Stepwise changes to a nanobody designed against a halobacterial ferredoxin

The starting design is a 114-residue nanobody (VHH) that the prediction cannot place on its target with any confidence. That target is a ferredoxin from Halobacteria, a small iron-sulfur electron carrier.

Target sequence: MTTESVDGETAYRVSVDLNACDGVFACLVRDDRFVEADGGLVGFDPADAVAPIDRTTEEVTATFRDESIDEAQAAAAACPLDAITVEEREGDA

Starting nanobody: QVQLQESGGGLVQAGGSLRLSCAASGSISNIDDAGWYRQAPGKQREFVAISHDDRTRYAGSVKGRFTISRDNAKNTVYLQMNSLEPEDTAVYYCNVYANRQYYWGQGTQVTVSA

Folding the sequences together gives this model.
Amino acid sequence: MTTESVDGETAYRVSVDLNACDGVFACLVRDDRFVEADGGLVGFDPADAVAPIDRTTEEVTATFRDESIDEAQAAAAACPLDAITVEEREGDA
Amino acid sequence: QVQLQESGGGLVQAGGSLRLSCAASGSISNIDDAGWYRQAPGKQREFVAISHDDRTRYAGSVKGRFTISRDNAKNTVYLQMNSLEPEDTAVYYCNVYANRQYYWGQGTQVTVSA
């Protein structure tokens, strides 16, 4: 198999464009890994991520390895400003 | 074509309670997301609560004290605010997703005196 995890788990990256995010937080109600961060913008709960949260002034990114990619995709689909991107990473996470 | 009107604000002493209402009127579909946000003078607007289906999330500063609810038959969203503190003083805005877009209300003032 090509992943570092057991069956059912994938590595993926969830990114939020902080310039596009308007603080409505449709993502928070769909995926518990999204949290309110300083400045009224979105962040991630680091306890669920497999690497440190990567935050710049323009983007925040969390990397996960689990079976919950569908929740992240639902949050991205609900974002009114399309600020959220979910990218699956096989073996390169 | 869709209008949101908040009501229920006012002056209340610390420890008191208020219930805000947000009534949607006009040509509106079923409300999907519904949320409350607030802005104090000189501060950025902040998240208070959001509801989607049977799920809710709250800002840490109001969790356990505030409750969002809704009556979809009346196209109305509520915020029950208990154990109010002076730092809850702000203009409160509702926001709803309907007709495939988001709508904002005009706000209602909540003032909590010590």
């Amino acid at each position: 198999m090509t992943t570092e995890s057991v069956d059912g788990e994938t590595a993926y990256r969830v990114s939020v464009d902080l310039n596009a995010c308007d603080g409505v937080f449709a993502c928070l109600v769909r995926d518990d890994r999204f949290v309110e961060a300083d400045g009224g913008l979105v962040g991630f709960d680091p306890a669920d991520a497999v690497a440190p949260i990567d935050r710049t002034t323009e983007e925040v990114t969390a990397t996960f390895r689990d079976e919950s990619i569908d929740e992240a995709q639902a949050a991205a689909a609900a974002c009114p400003l399309d600020a959220i991107t979910v990218e699956e990473r096989e073996g390169d996470a | 074509q869709v209008q949101l009107q908040e009501s229920g604000g006012g002056l209340v002493q610390a420890g008191g309670s208020l219930r805000l209402s947000c009534a949607a009127s006009g040509s509106i579909s079923n409300i999907d997301d519904a949320g409350w946000y607030r802005q104090a003078p000189g501060k950025q607007r902040e998240f208070v609560a959001i509801s989607h289906d049977d799920r809710t999330r709250y800002a840490g500063s109001v969790k356990g004290r505030f409750t969002i609810s809704r009556d979809n038959a009346k196209n109305t969203v509520y915020l029950q605010m208990n154990s109010l503190e002076p730092e809850d003083t702000a203009v409160y805005y509702c926001n709803v997703y309907a007709n495939r877009q988001y709508y904002w209300g005009q706000g209602t003032q909540v003032t909590v005196s010590a």

Every structure and every effect on binding described here comes from computation, and none has been measured. Residues are numbered sequentially along each chain, not by an antibody scheme. Each step alters the baseline, meaning the best design so far, and is judged against it.

Step 1 makes the change D33->Y in the nanobody's CDR1, replacing a small acid with a large aromatic residue. With the starting pose uncertain, D33 has no assignable partner. The change is predicted to be damaging and is dropped. The variant cannot be placed reliably either, so contacts offer no explanation.

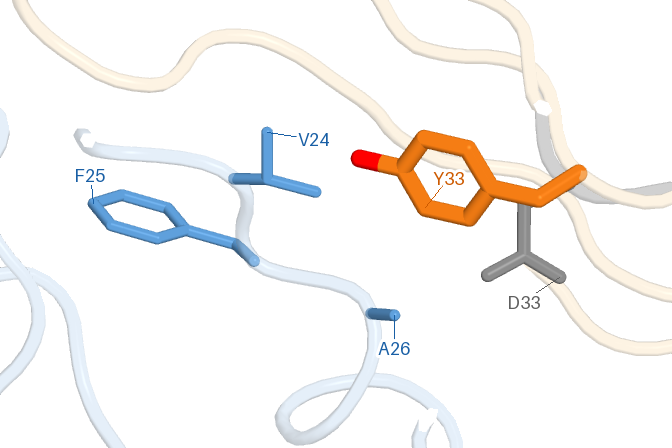
D33->Y near target V24, F25 and A26, with the old binder laid onto the new pose, the old side chain in gray, the new one in orange and target residues in blue. The close-ups each come from a single predicted structure, whose polar contacts are dashed; the description keeps to bonds found in a majority of the models.

Step 2 combines D33->W/H52->E/R55->M across CDR1 and CDR2, again at positions whose contacts are unknown. The variant comes out behind in the prediction, and the starting design remains the baseline. No dependable pose emerges, and the loss cannot be traced to any one change.

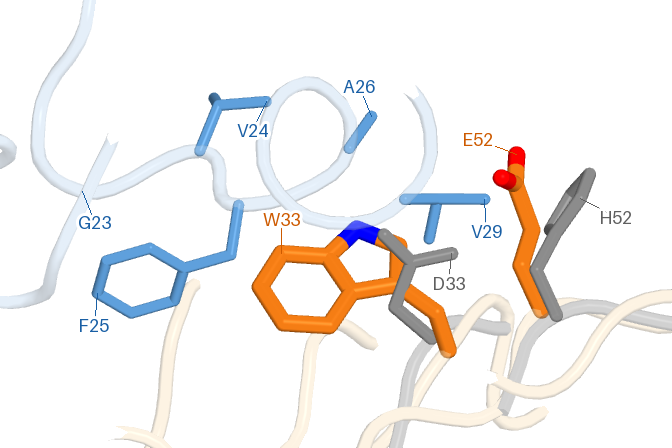
D33->W and H52->E near target G23 to A26 and V29, with the old binder laid onto the new pose.

Step 3 tries R57->K in CDR2, exchanging one positive side chain, whose partners are undefined, for another. This is predicted to boost binding, and K57 enters the baseline. The nanobody now has a credible pose, in which K57 lies against target L28 and V29 and forms a salt bridge with target D32. Lysine plausibly suits the spot because its hydrocarbon stem can cover the nonpolar helix residues while its tip reaches the acid. Arginine carries the same charge, so the difference probably lies in shape.

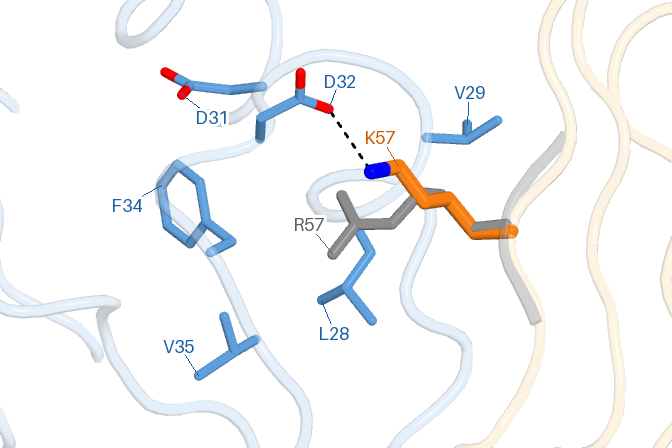
R57->K with target L28, V29, D31, D32, F34 and V35.

Step 4 alters all three CDRs with D33->K/S51->L/Y102->F. In the baseline, D33 forms a salt bridge with target R30, S51 grazes target V29, and Y102 rests on target P80. The set is predicted to be severely deleterious and is discarded. The pose becomes uncertain again. Putting a positive lysine beside target R30 is a likely cause, although the other two changes may contribute.

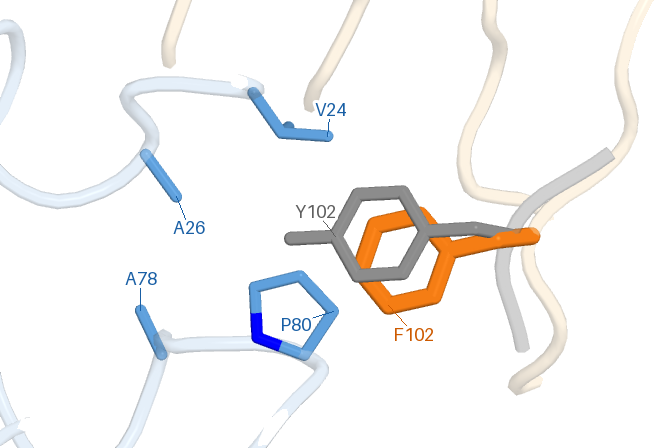
Y102->F near target V24, A26, A78 and P80, with the variant laid onto the earlier design's pose.

Step 5 introduces D32->W/D33->A/N95->Q. The nanobody's own D32 makes slight contact with target R30, next to the D33 salt bridge, while N95 in CDR3 just reaches target V24. The prediction puts this variant far behind, so the baseline stands. No reliable pose remains. Both acids near target R30 are gone, which suggests that losing negative charge here is costly, though the bulk of tryptophan or the longer glutamine could also matter.

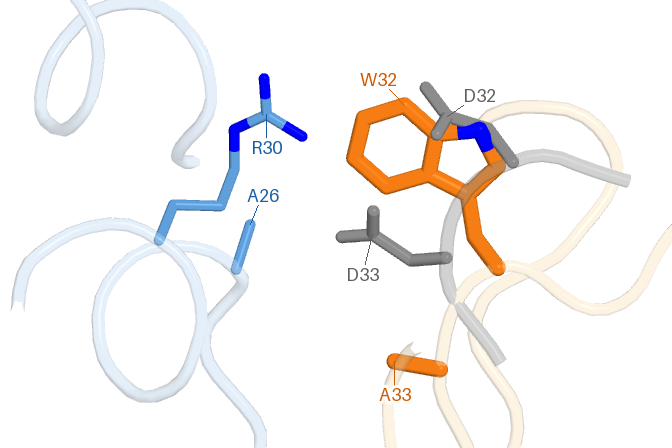
D32->W and D33->A with target A26 and R30.

Step 6 reworks CDR3 with Y97->A/R100->N/Y102->H. Neither Y97 nor R100 has a consistent contact with the target, whereas Y102 sits against target P80. The combination is predicted to be advantageous, and all three changes are carried forward. H102 keeps a flat ring against the proline, a common favorable pairing, while A97 and N100 find no lasting partner. The contacts are much as before, so they neither explain the gain nor show which change is responsible.

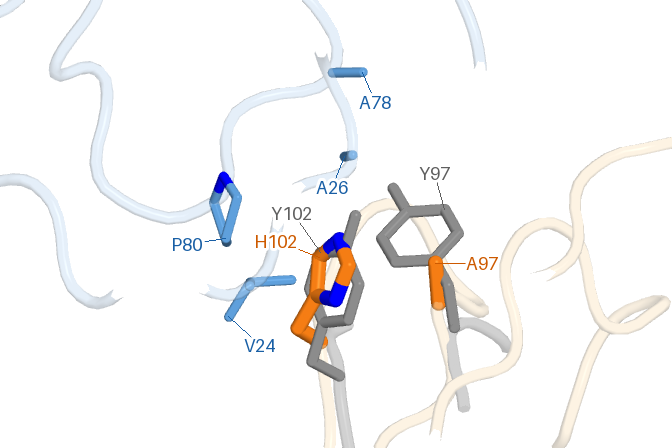
Y102->H and Y97->A with target V24, A26, A78 and P80.

Step 7, S51->G, removes a small CDR2 side chain from a residue that only brushes target V29. The change is predicted to be neutral, and serine stays. Glycine retains the same faint contact, suggesting that the serine hydroxyl adds little to the interface.

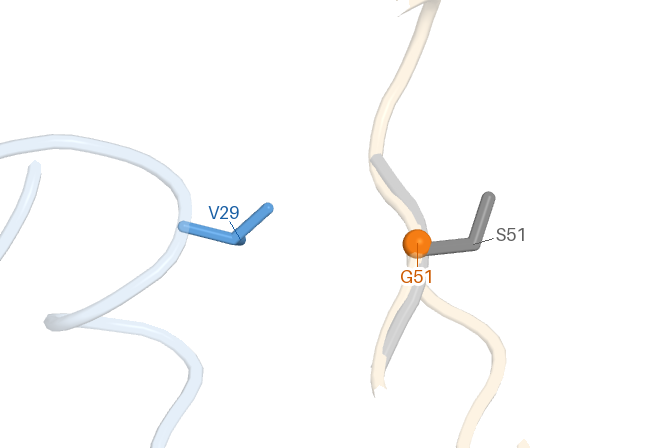
S51->G beside target V29.

Step 8 applies I50->F/R55->I/A59->E in CDR2. I50 is nestled against target V29, R55 lightly touches target V29 and R30, and A59 is just within reach of target E36. Together the changes are predicted to diminish binding sharply, and none is kept. The variant has no trustworthy placement. Phenylalanine may crowd target V29, glutamate may repel target E36, and isoleucine removes a positive charge near an acidic surface, but these possibilities cannot be separated.

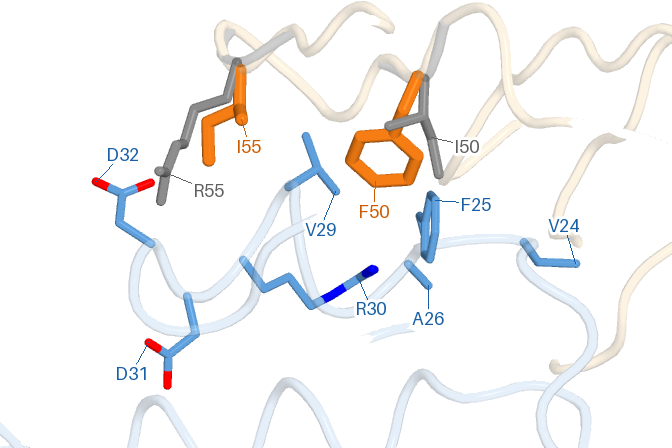
I50->F and R55->I near target V24 to A26 and V29 to D32, with the variant laid onto the earlier design's pose.

Step 9 returns to D33->Y, now on a baseline where D33 pairs with target R30. The change is predicted to be highly damaging and is rejected. It is enough by itself to unsettle the pose, which points directly to the importance of position 33. Tyrosine probably fails because it puts a bulky neutral ring where the target's arginine favors a compact counter-charge.

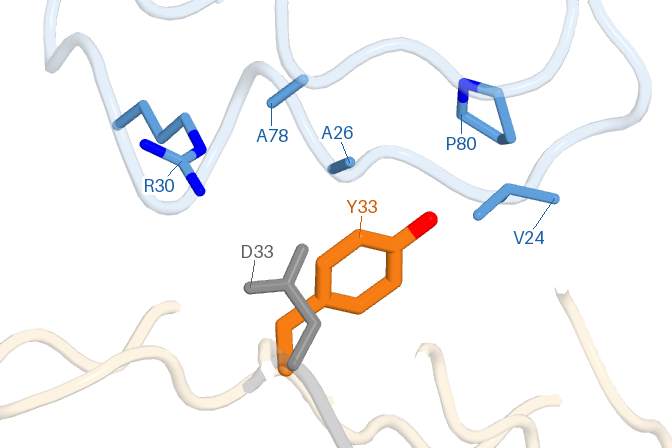
D33->Y with target V24, A26, R30, A78 and P80.

Step 10 restores three starting residues through K57->R/A97->Y/H102->Y. Beforehand, K57 contacts target L28, V29 and D32, A97 has no regular partner, and H102 leans on target P80. The reversion comes out behind in the prediction and is set aside. Confidence in the pose is lost as well. Both tyrosines were compatible with a defined pose after step 3, so arginine at position 57 is the likeliest reason for that loss.

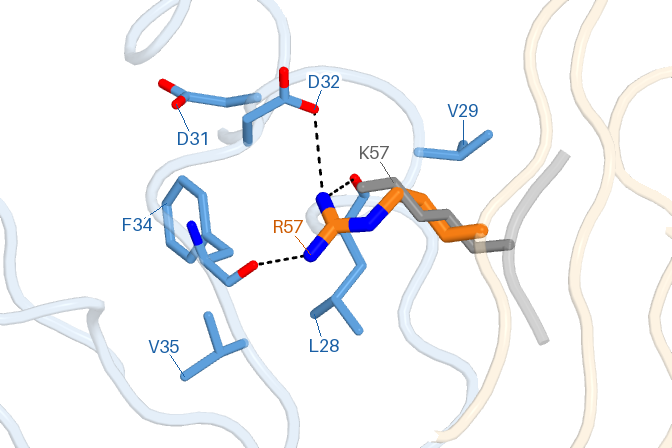
K57->R with target L28, V29, D31, D32, F34 and V35.

Step 11 makes the single change I50->W, where the isoleucine meets target V29. A large drop in binding is predicted, and I50 is retained. The tryptophan variant cannot be positioned reliably. A bigger hydrophobic group helps only if there is room for it, and the space beside target V29 appears too tight for a large ring. That reading also fits the phenylalanine variant of step 8.

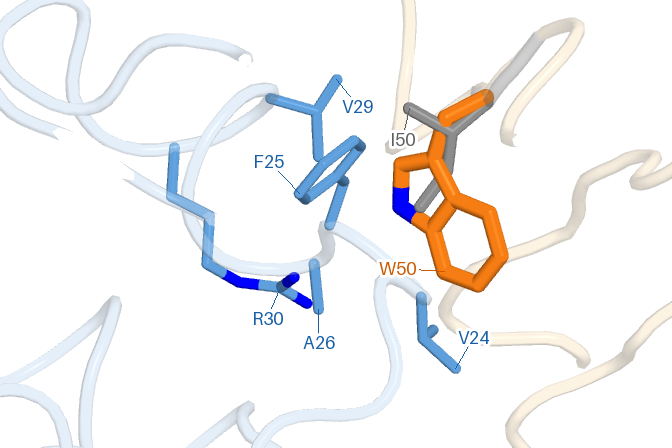
I50->W near target V24, F25, A26, V29 and R30, with the variant laid onto the earlier design's pose.

Step 12 tests A59->T, at the alanine that skims target E36. This is predicted to be beneficial, and T59 joins the baseline. The threonine forms a hydrogen bond with E36, which lies on a strand of the target. A neutral hydroxyl can donate to a carboxylate without bringing a like charge near it, as the glutamate of step 8 would, and the added bond probably accounts for the gain.

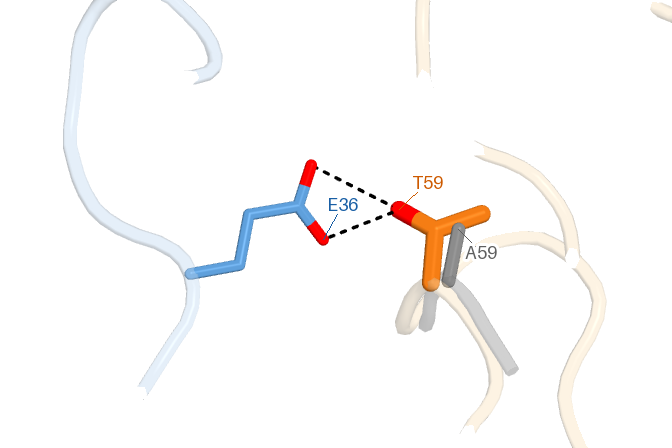
A59->T beside target E36.

Step 13 uses N95->M to replace a polar amide, in marginal contact with target V24, with a longer nonpolar side chain. Methionine is predicted to be tolerated but brings no advantage, so it is not adopted. Its contact with V24 is just as slight, and the extra hydrophobic surface apparently goes unused.

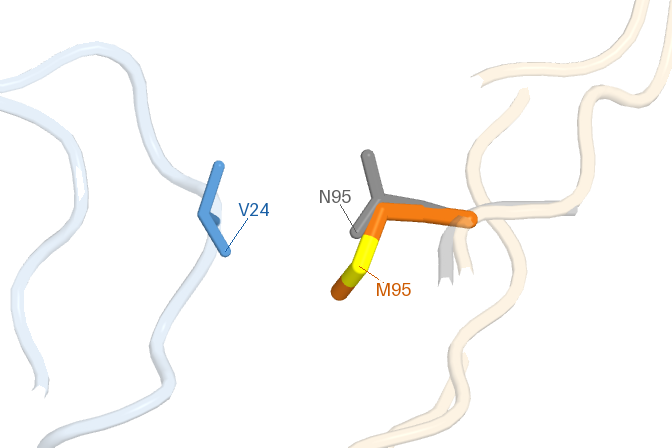
N95->M beside target V24.

Step 14 is T56->R, at a CDR2 residue on the fringe of target V29. The variant comes out about level in the prediction, leaving the baseline as it is. R56 likewise only grazes V29 and gains no salt bridge. Even against an acidic target, an added positive charge seems to offer little without a specific partner.

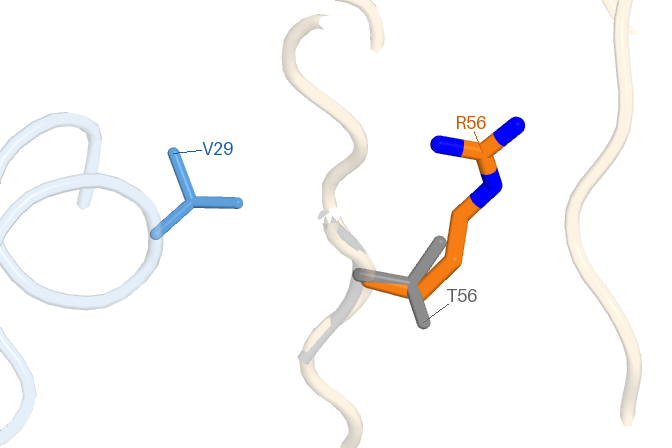
T56->R beside target V29.

Step 15 brings together T56->I/N95->D/A98->V. T56 and N95 have their light contacts with target V29 and V24 respectively, and A98 in CDR3 has no persistent contact. This variant comes out ahead in the prediction and becomes the baseline. I56 still only brushes V29, while neither D95 nor V98 holds on to the target. These contacts do not account for the improvement. An indirect effect on loop shape is conceivable, but no individual change can be credited.

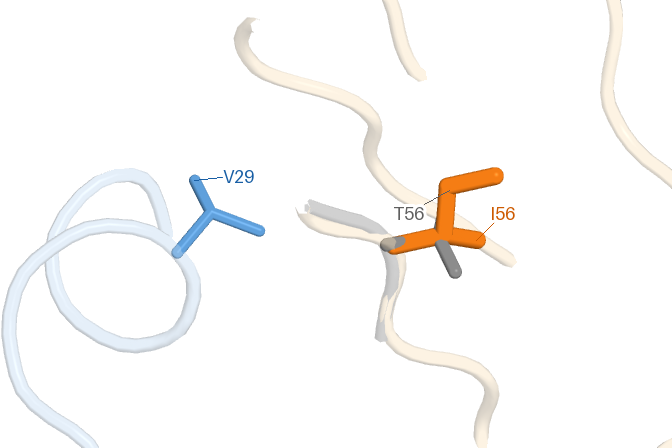
T56->I beside target V29.

Step 16 shortens a CDR1 side chain by one carbon with I28->V. The isoleucine does not consistently touch the target. Predicted binding is essentially unchanged, and I28 remains. Valine has no stable contact either, as might be expected of a conservative change outside the interface.

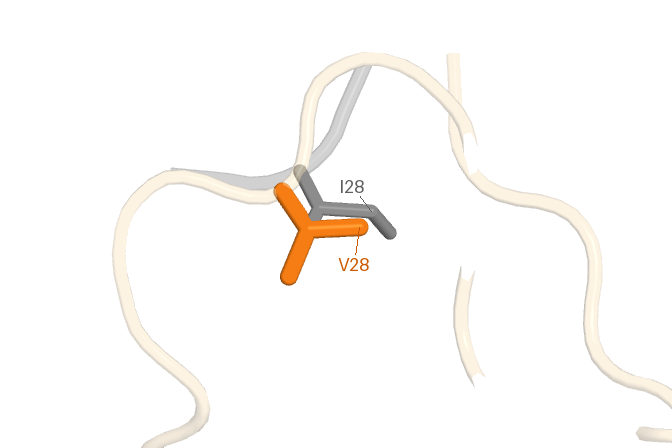
I28->V, with no target residue close enough to be drawn.

Step 17 makes the changes D32->E/R55->G/K57->N. In the current baseline, nanobody D32 has a salt bridge with target R30. R55 now lies along target V29 and R30, hydrogen bonds to their backbone and pairs with target D32. K57 shares that acid and covers target L28 and V29. The set is predicted to be strongly deleterious and is dropped. No convincing pose survives. Removing both positive partners of target D32, along with their long nonpolar stems, is the most plausible cause, though lengthening the acid at nanobody position 32 may add to it.

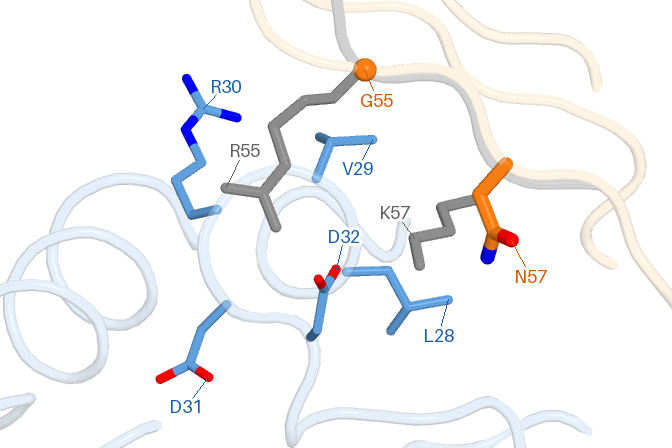
R55->G and K57->N near target L28 to D32, with the variant laid onto the earlier design's pose.

Step 18 tries D33->G/R55->L/I56->L. D33 is paired with target R30, R55 has its network with target V29, R30 and D32, and I56 is in glancing contact with V29. The variant falls far behind in the prediction, and the baseline is kept. Its placement is uncertain. Glycine cannot form the salt bridge, and a leucine side chain offers neither the charge nor the hydrogen bonds of arginine, so the likely explanation is that two polar anchors are lost together.

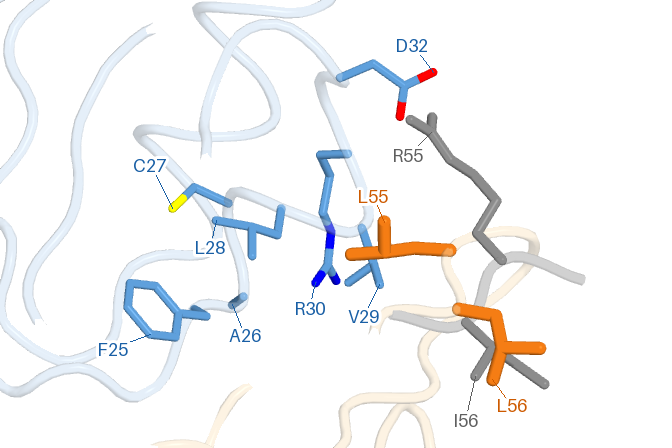
R55->L and I56->L near target F25 to R30 and D32, with the variant laid onto the earlier design's pose.

The best design overall is the one from step 15, which is predicted to bind far better than the start. It carries T56->I/R57->K/A59->T/N95->D/Y97->A/A98->V/R100->N/Y102->H, and its interface is modelled with moderate confidence.

Final nanobody: QVQLQESGGGLVQAGGSLRLSCAASGSISNIDDAGWYRQAPGKQREFVAISHDDRIKYTGSVKGRFTISRDNAKNTVYLQMNSLEPEDTAVYYCDVAVNNQHYWGQGTQVTVSA

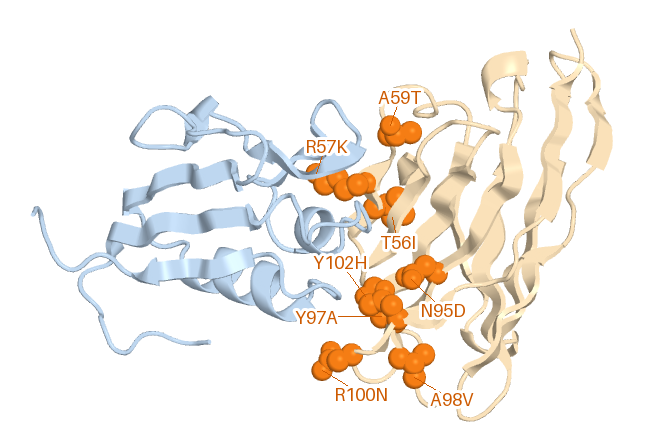
The whole final complex, with the target in pale blue, the nanobody in pale orange and the side chains that differ from the start as orange spheres.

Against this ferredoxin, the predictions favor a binder that covers the helical target residues L28, V29 and R30 and matches the charges around them. Acids at nanobody positions 32 and 33 pair with target R30. Long positive side chains, arginine at 55 and specifically lysine at 57, lie across the helix and reach target D32. A medium aliphatic residue at 50 fits against target V29, a small hydrogen-bond donor at 59 suits target E36, and a ring at 102 rests on target P80. Nanobody H52 contacts target V29 and hydrogen bonds to target R30, although it is never varied alone.

The nanobody framework completes the modelled interface. Y37 and W104 press against target V24, with Y37 also bonding to its backbone, F47 meets target F25, and R45 forms a salt bridge and a backbone hydrogen bond with target D22. No step changes these residues, so their value is inferred from the structure only.

The predictions argue against replacing nanobody D33, putting a large aromatic residue at 50 or returning to arginine at 57. Variants that strip the positive charge from 55 or 57, or place an acid at 59, also fare poorly, though always in combination with other changes. Positions 28, 51, 56 and 95 each accept a single substitution with little predicted effect, which makes them the more promising places to vary while the charge pairs and the close fit around target V29 are preserved.